The starting design was a 63-residue minibinder whose two helices, joined by an acidic loop, lay against a HEAT repeat domain-containing protein from Cyanophyceae.

Target sequence: FGSVRQAAVQELARGWKDDPDTLPLLKDRARSDKDSPVRQVAVQELARGWKDDPDTLPLLKDRARSDQNWLVRQAAVQELARGWRNDPDTFNLLCEVATQDPFQLQRDYEWQFNPRRTALDGLLEIAPENPLVIDLLRDRAANDPDDLLRQWATEQLAKIDPQ

Starting binder sequence: DDDDDDKDKELERALRLLPILLELMGHHDDHDDDDDDDDGISDEDEEFIKIIIKKLKKFIENQ

Backbone model:
Amino acid sequence: FGSVRQAAVQELARGWKDDPDTLPLLKDRARSDKDSPVRQVAVQELARGWKDDPDTLPLLKDRARSDQNWLVRQAAVQELARGWRNDPDTFNLLCEVATQDPFQLQRDYEWQFNPRRTALDGLLEIAPENPLVIDLLRDRAANDPDDLLRQWATEQLAKIDPQ
Amino acid sequence: DDDDDDKDKELERALRLLPILLELMGHHDDHDDDDDDDDGISDEDEEFIKIIIKKLKKFIENQ
């Protein structure tokens, strides 16, 4: 029934945001649902619909660091980079994820959801000329265990080095 | 006509919840069951059922 709970989360978040019982359910499902697609959707809907709730940011940081499923971590990282780009904790978390997320590529299509790649994309959008971001890209281009990430990081360095 | 748009939106969101409720209560999808010995409604599904029923009851009472 994970697919049905996923649909429930989406419908409750989008159609029932005004009901006070909706938010506590979504927070609980983002933390604790046994099915990762349910946690992923709850994370996304909380970030997009309840940005101003004081629990949303801590919850997203926790899911980005600690969820066992790489797609949930990727979704949390993406939403942090999109919605909290001016928060200094976001920059620090993206740097942490870019080097330390344990993602291991098993199928080629997964590369586009690698949480390390998502963190680097976020850093490039937030602070593309920051020397720390450029150094991090160089480190990932040389040392990341994912060949596709190394190739991508090399291409990004070529784009941001004007001469 | 403008008041009817708000009532139509309330009806539409209630109607979108109803099939979700029926699926949760039906227990017909074995593919998403993570517990091999679970013959009943899971605690996660039951929590959603309670909240959806509460919302639908509110809608019906406001008609």
């Amino acid at each position: 029934f994970g697919s049905v709970r996923q649909a429930a989360v989406q419908e409750l978040a989008r159609g029932w945001k005004d009901d006070p019982d909706t938010l506590p359910l979504l927070k609980d499902r983002a933390r604790s649902d046994k099915d990762s697609p349910v946690r992923q959707v709850a994370v996304q809907e909380l970030a997009r619909g309840w940005k101003d709730d004081p629990d949303t940011l801590p919850l997203l940081k926790d899911r980005a660091r600690s969820d066992q499923n790489w797609l949930v971590r990727q979704a949390a990282v993406q939403e942090l980079a999109r919605g909290w780009r001016n928060d200094p904790d976001t920059f620090n978390l993206l740097c942490e994820v870019a080097t330390q997320d344990p993602f291991q590529l098993q199928r080629d299509y997964e590369w586009q959801f690698n949480p390390r790649r998502t963190a680097l994309d976020g850093l490039l959008e937030i602070a593309p000329e920051n020397p720390l971001v450029i150094d991090l890209l160089r480190d990932r281009a040389a040392n990341d265990p994912d060949d596709l990430l190394r190739q991508w990081a090399t291409e990004q360095l070529a784009k941001i080095d004007p001469q | 006509d403008d008041d009817d748009d708000d009532k139509d939106k309330e009806l539409e969101r209630a109607l979108r919840l109803l099939p979700i409720l029926l699926e949760l209560m039906g227990h017909h999808d074995d593919h998403d069951d993570d517990d091999d010995d679970d013959d009943g409604i899971s605690d996660e599904d039951e929590e959603f059922i309670k909240i959806i029923i509460k919302k639908l009851k509110k809608f019906i009472e406001n008609q």

All structures and outcomes here were computed, and no affinity was measured.

On the binder's first helix, Leu17 and Ile20 covered a target patch formed by Ala7, Ala8, Glu11, Leu12 and Trp16, while Arg16 paired with target Glu11. On the second, Phe48 lay among target Arg5, Ala8, Val9, Leu12, Leu25 and Arg29. Salt bridges flanked it, linking binder Asp45 to target Arg5 and binder Lys55 to target Asp19. Each mutant was built on the working design, meaning the best binder up to that point.

## Mutant 1

After Arg16 to Gly, Glu44 to Gln and Phe48 to Asn, the predicted interface was far less stable, with no reliable pose. Gly could not keep the salt bridge to target Glu11, and small, polar Asn was probably a poor substitute for a ring against target Val9 and Leu25. The starting design stayed.

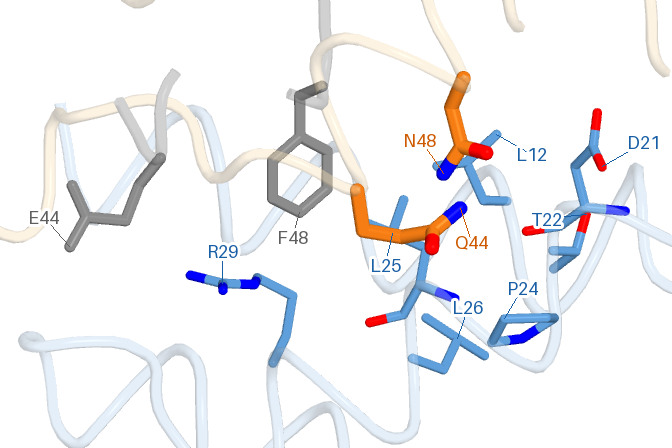
Phe48 to Asn and Glu44 to Gln are overlaid on the earlier pose, with old side chains gray, new ones orange and target residues, including Leu12, Leu25 and Arg29, blue. Only one of the repeated predictions is pictured each time, with dashes for its possible hydrogen bonds; the text counts only contacts that most of the models share.

## Mutant 2

The replacements were Asp38 to Glu, Lys55 to Val and Lys58 to Arg, and the modelled hold on the target became far tighter. Lys58 had only grazed target Asp19, whereas Arg bridged both Asp19 and Asp21 and rested on Pro20, as suits its broad charged group. Val55 gave up lysine's salt bridge but stayed against target Trp16, which binder Ala14 and Leu56 now touched too. Binder Lys54 lost its bridge to target Asp21, and position 38 made no lasting contact before or after.

Arg58 may have taken over charge pairing while Val55 supplied nonpolar packing, though neither was tested alone. All three replacements entered the working design.

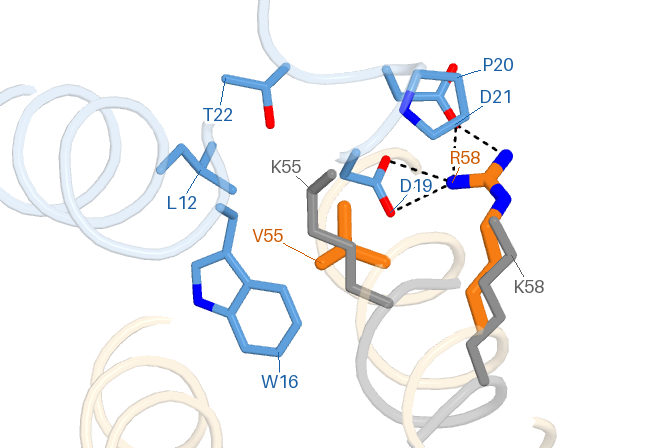
Lys55 to Val and Lys58 to Arg appear beside target Trp16, Asp19, Pro20 and Asp21.

## Mutant 3

With Glu23 to Met, His27 to Lys and Asp33 to Glu, the mutant seemed in the prediction to bind about as strongly as the working design. Met23 kept the contact with target Val4, and position 33 still had no steady partner. Lys27 gained a hydrogen bond to the backbone of target Phe1, perhaps offset by repulsion from target Arg5. None was kept.

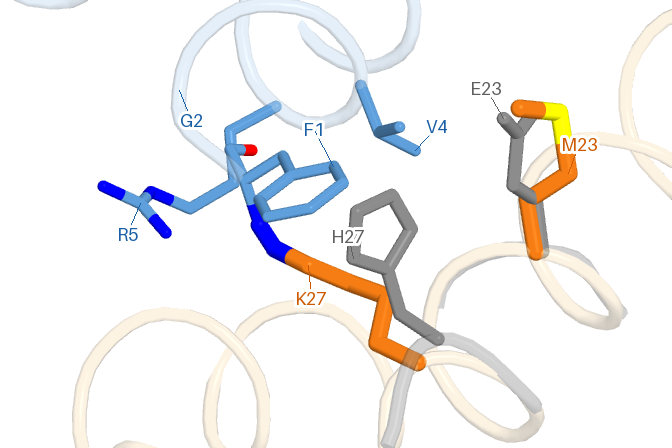
His27 to Lys and Glu23 to Met appear with target Phe1, Val4 and Arg5.

## Mutant 4

Following Leu17 to Tyr, His28 to Leu and Phe59 to Met, predicted affinity fell sharply, and the binder could not be placed with confidence. Leu17 and Phe59 had both touched target Trp16, while His28 had no steady contact. Tyr may have crowded that patch as Met removed an aromatic partner. The mutant was dropped.

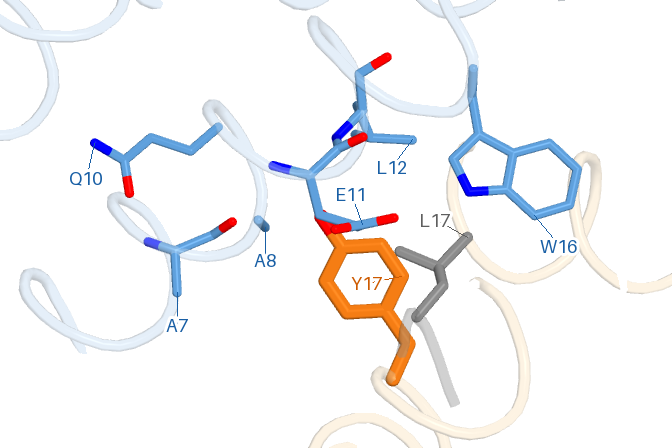
Leu17 to Tyr is overlaid on the earlier pose near target Glu11, Leu12 and Trp16.

## Mutant 5

Grafting Arg16 to His, Ile20 to Asn and Ser42 to Gln onto the working design greatly loosened its modelled grip, so none was kept. No dependable pose emerged. His probably could not sustain the salt bridge to target Glu11, and Asn put a polar amide where Ile had covered target Ala7 and Ala8. Ser42 had only brushed target Arg5.

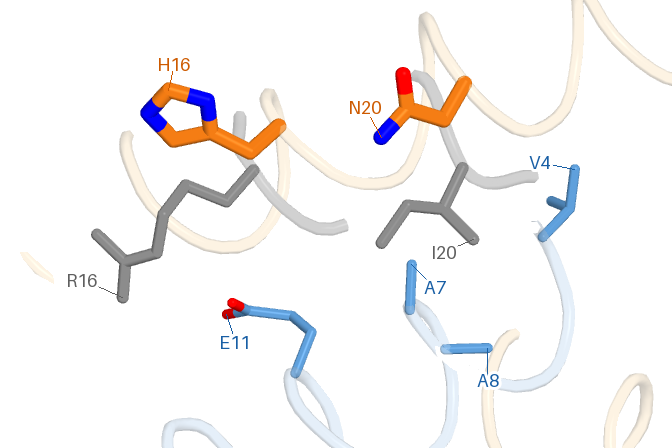
Ile20 to Asn and Arg16 to His are overlaid on the earlier pose near target Ala7, Ala8 and Glu11.

## Mutant 6

The mutant with Leu17 to Ala, Glu47 to Gln and Phe48 to Pro was predicted to bind far worse and was discarded. Its placement was uncertain. Ala would reach less of target Leu12 and Trp16, while Pro removed the ring beside target Leu25 and may have distorted the binder's second helix.

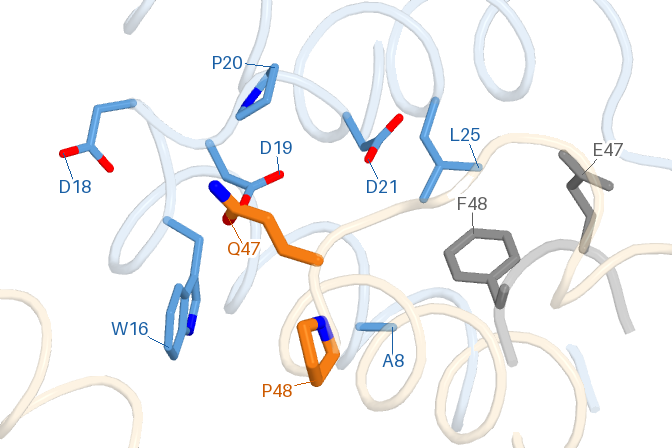
Phe48 to Pro and Glu47 to Gln are overlaid on the earlier pose with target Ala8 and Leu25.

## Mutant 7

After Arg16 to Tyr, Ile20 to Met and Glu23 to Lys, the computed interface was much less stable. All three side chains kept their target neighbours, but Tyr could not form a salt bridge with target Glu11. Binder Leu17 also lost contact with that glutamate, and binder Arg13 its bridge to target Asp18. The first helix plausibly sat less snugly, and the working design stood.

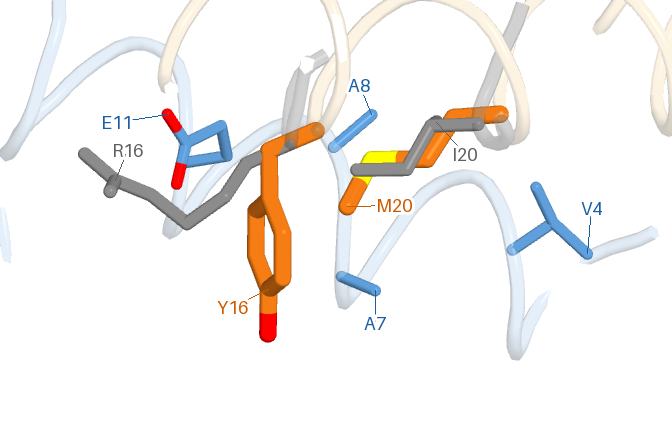
Ile20 to Met and Arg16 to Tyr appear with target Ala7, Ala8 and Glu11.

## Mutant 8

The replacements were Ile20 to Leu, Leu24 to Glu and Phe48 to Tyr, and the predicted hold was far looser, without a trustworthy pose. Glu brought charge where Leu had touched target Val4, Tyr added a hydroxyl to a largely nonpolar site, and Leu changed the branching beside target Ala8. Any could have contributed, and none was kept.

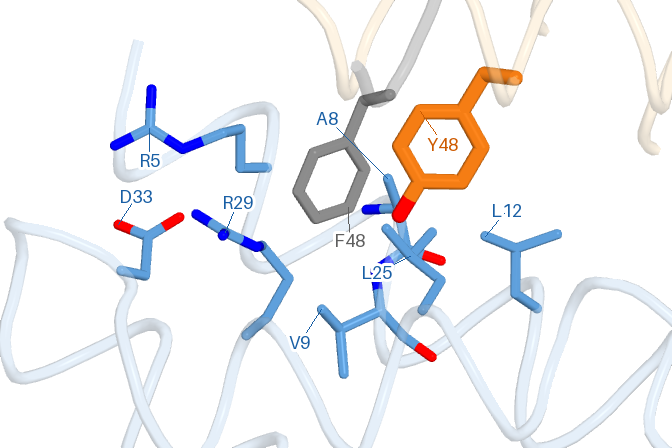
Phe48 to Tyr is overlaid on the earlier pose among target Ala8, Val9, Leu25 and Arg29.

## Mutant 9

With His27 to Phe, Glu44 to Tyr and Phe59 to Ile, modelled binding seemed far weaker than the working design's, and the pose was unresolved. Glu44 had lain by target Arg5 and Lys34, where a bulky neutral ring may suit less well than an acid. Ile59 also removed a ring from beside target Trp16. The mutant was set aside.

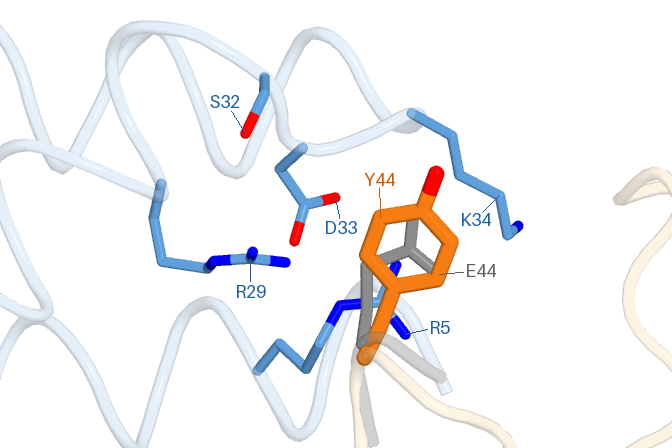
Glu44 to Tyr appears with target Arg5, Arg29, Asp33 and Lys34.

## Mutant 10

Following Glu44 to Pro, Glu47 to Tyr and Arg58 to Ile, computed affinity decreased steeply, and none was retained. No reliable complex was obtained, but Ile could not replace arginine's salt bridges to target Asp19 and Asp21, and Pro removed the acid near target Arg5 and Lys34.

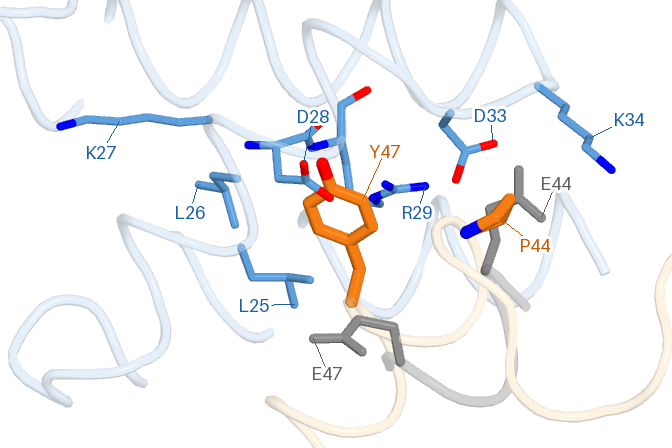
Glu44 to Pro and Glu47 to Tyr are overlaid on the earlier pose near target Leu25, Arg29 and Lys34.

## Mutant 11

Adding Leu17 to Arg, His28 to Met and Glu44 to Trp greatly loosened the predicted grip and left the binder's position in doubt. Arg placed a charge where Leu had met target Leu12 and Trp16, and Trp placed a large ring among charged target residues. Both were plausible mismatches, and the mutant was dropped.

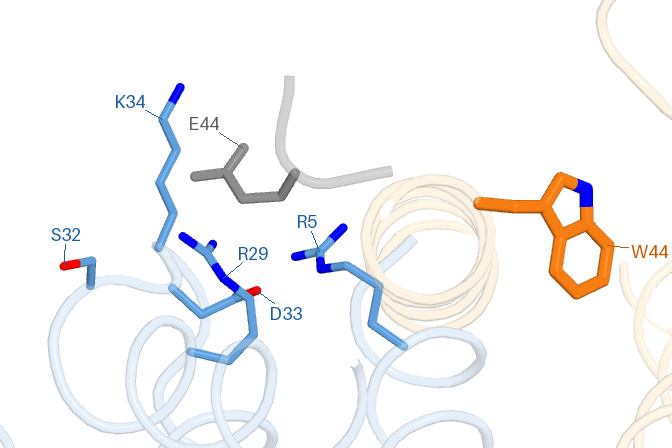
Glu44 to Trp is overlaid on the earlier pose near target Arg5, Arg29 and Lys34.

## Mutant 12

The mutant with Asp45 to Leu, Phe48 to Asp and Leu56 to Val was expected to bind far worse, and it lacked a convincing pose. Leu could supply neither Asp45's salt bridge to target Arg5 nor its hydrogen bond to the backbone of target Phe1. Burying Asp against target Val9 and Leu25 would probably be costly too. Nothing was carried forward.

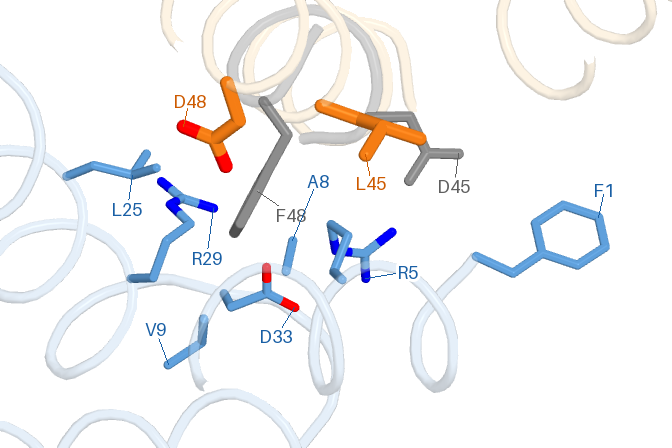
Phe48 to Asp and Asp45 to Leu are overlaid on the earlier pose near target Phe1, Arg5 and Leu25.

## Mutant 13

After Arg13 to Asn, Glu44 to Asp and Ile51 to Val, the predicted interface was more stable. Asp44 kept its neighbours and gained a salt bridge to target Arg29, despite lying near the like charge of target Asp33. Asn13 lost the bridge to target Asp18 but retained the hydrogen bond to the backbone of target Gly15 and now packed against that residue. Val51 still touched target Asp21 and Leu25. Elsewhere, binder Glu47 met target Arg29, and binder Leu56 left target Trp16.

The shorter side chains may have fitted more neatly, although their effects were not separated. All three joined the working design.

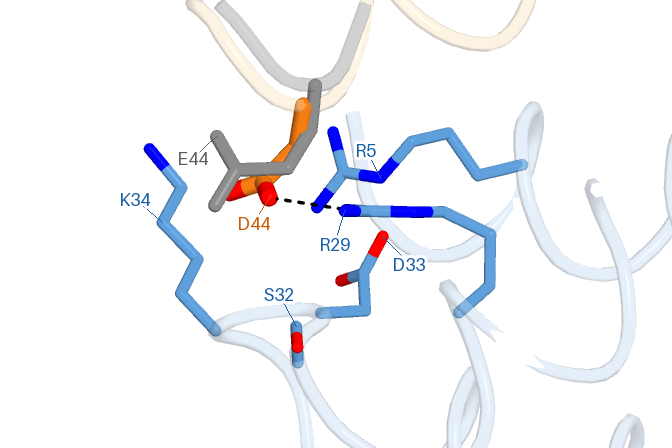
Glu44 to Asp appears with target Arg5, Arg29, Asp33 and Lys34.

## Mutant 14

The replacements were Glu23 to Met, Leu24 to Phe and Phe48 to Ala, and the computed hold was much looser, with no settled pose. Met23 had been tolerated in mutant 3, so likelier causes were a gap left by Ala beside target Val9 and Leu25, or crowding of target Val4 by Phe. None was kept.

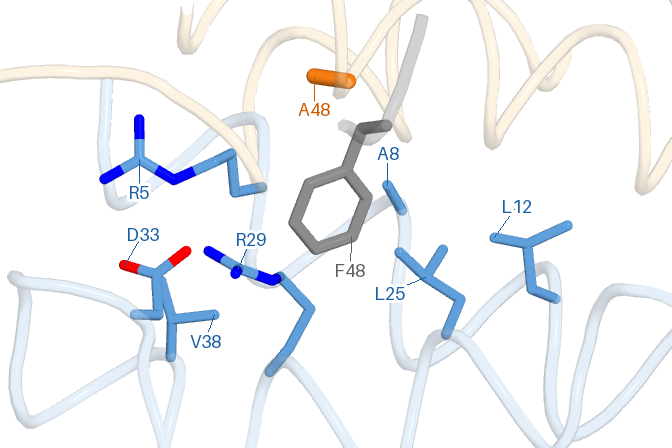
Phe48 to Ala is overlaid on the earlier pose among target Ala8, Leu25 and Arg29.

## Mutant 15

With Glu23 to Leu, Asp45 to Glu and Val55 to His, the mutant seemed in the model to bind far less strongly than the working design, and was discarded. Leu23 still touched target Val4, and Glu45 still bridged target Arg5. His55 even gained hydrogen bonds to target Asp19 and Thr22. Binder Asp44 lost target Asp33 and Lys34, suggesting a shifted helix, but the contacts did not clearly explain so large a drop.

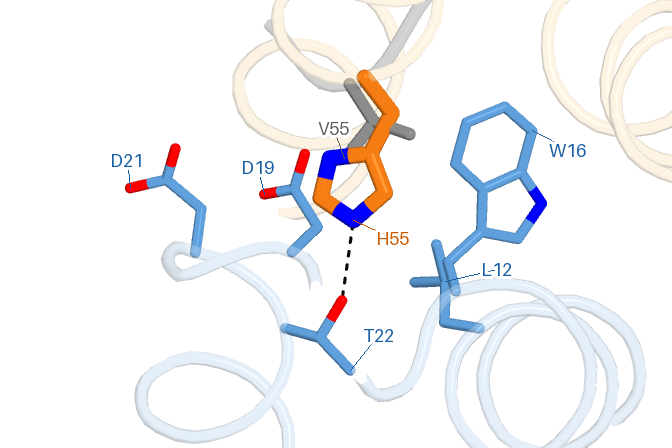
Val55 to His appears with target Leu12, Trp16, Asp19 and Thr22.

## Mutant 16

Following Arg16 to Leu, Phe48 to Leu and Arg58 to Glu, predicted affinity dropped heavily, and the pose became unreliable. Glu58 would face target Asp19 and Asp21 with a like charge, and Leu16 could not pair with target Glu11. Those changes obscured whether Leu could stand in for Phe48. The working design stayed.

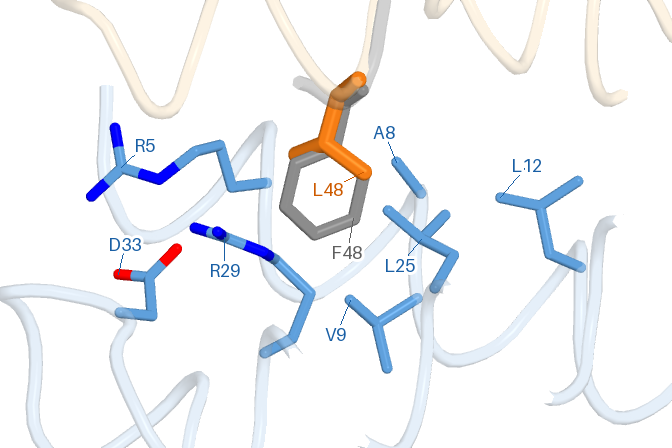
Phe48 to Leu appears among target Ala8, Val9, Leu25 and Arg29.

## Mutant 17

Grafting Glu10 to Lys, Ile20 to Val and Glu47 to Gln onto the working design left its modelled grip about unchanged. Lys10 gained a salt bridge to target Asp18 and a hydrogen bond to the backbone of target Gly15, and Gln47 removed a like charge near target Asp28. Val20 kept target Ala8 but lost Ala7 and Glu11. Gains and losses may have cancelled, or all been small, and none was adopted.

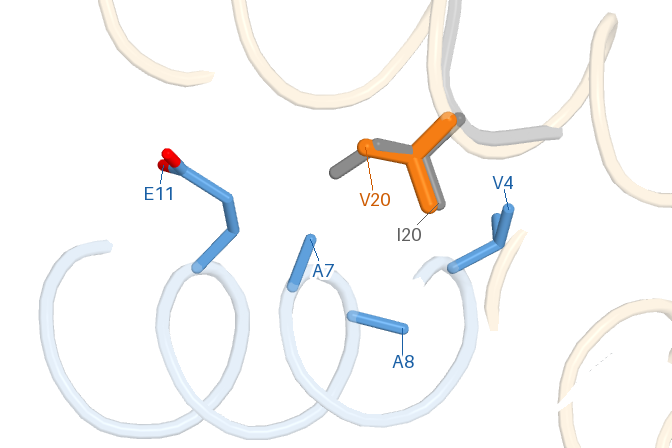
Ile20 to Val appears with target Val4, Ala7, Ala8 and Glu11.

## Mutant 18

The mutant with Ile20 to Val, Glu47 to Gln and Phe59 to Tyr was predicted to bind about as well as the working design, which stayed. Val20 again reached only target Ala8, and Tyr59 preserved the aromatic contact with target Trp16. A similar result without Lys10 suggested that the lysine had added little.

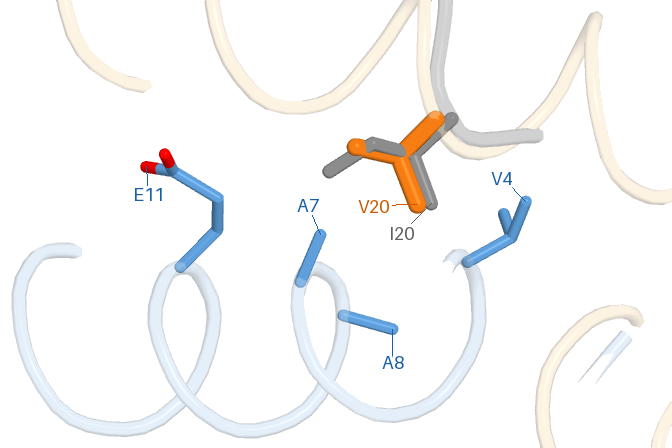
Ile20 to Val is shown beside target Ala7, Ala8 and Glu11.

## Mutant 19

After Ala14 to His, Arg16 to Trp and Phe59 to Leu, the modelled interface was far less stable, and no pose could be trusted. His may have crowded target Trp16 while Leu took away its aromatic partner, and the replacement of binder Arg16 removed the charge paired with target Glu11. None was kept.

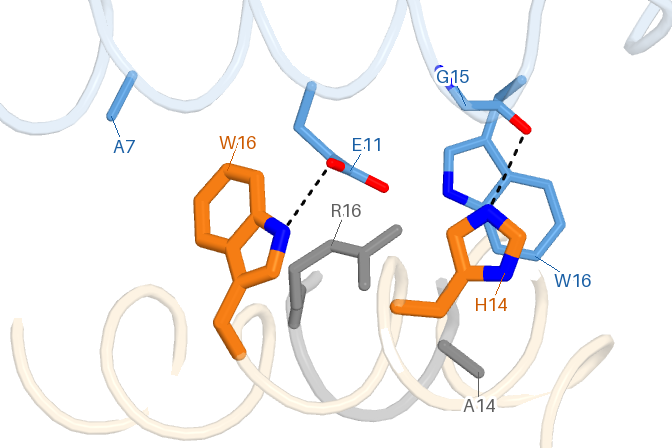
Ala14 to His and Arg16 to Trp appear with target Glu11, Gly15 and Trp16.

## The final design and what the target favored

Mutant 13 was the best design overall, with a confidently modelled interface and far better predicted binding than the start. It carried Arg13 to Asn, Asp38 to Glu, Glu44 to Asp, Ile51 to Val, Lys55 to Val and Lys58 to Arg.

Final binder sequence: DDDDDDKDKELENALRLLPILLELMGHHDDHDDDDDDEDGISDDDEEFIKVIIKVLKRFIENQ

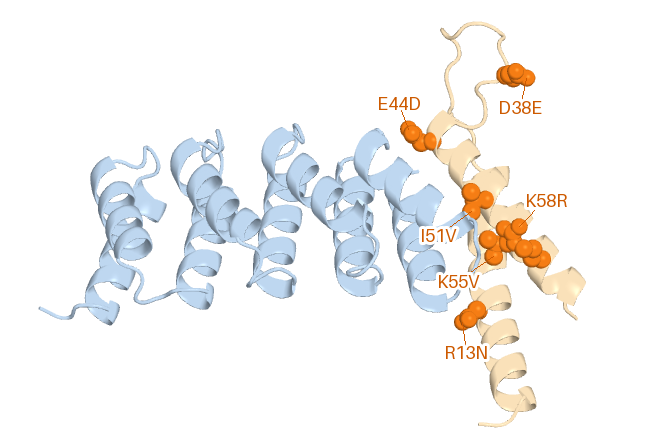
The final complex is shown with the target pale blue, the binder pale orange and side chains that differ from the start as orange spheres.

Because replacements always came in groups, preferences at single positions remained inferences. The predictions favored a nonpolar centre on the binder: Phe48 against target Ala8, Val9 and Leu25, Leu17 against target Leu12 and Trp16, and a beta-branched Ile or Val at position 20 over target Ala8. Around target Trp16, they favored a small Ala14, a compact Val55 and an aromatic Phe or Tyr at position 59.

At the rim, they favored complementary charges: binder Arg16 for target Glu11, binder Arg58 for target Asp19 and Asp21, and binder Asp44 and Asp45 for target Arg29 and Arg5. The changes to avoid, judged by predicted binding, were removing or reversing those charges, adding bulk at positions 14, 44 or 55, and putting polar residues, proline or differently sized side chains in place of Leu17 and Phe48.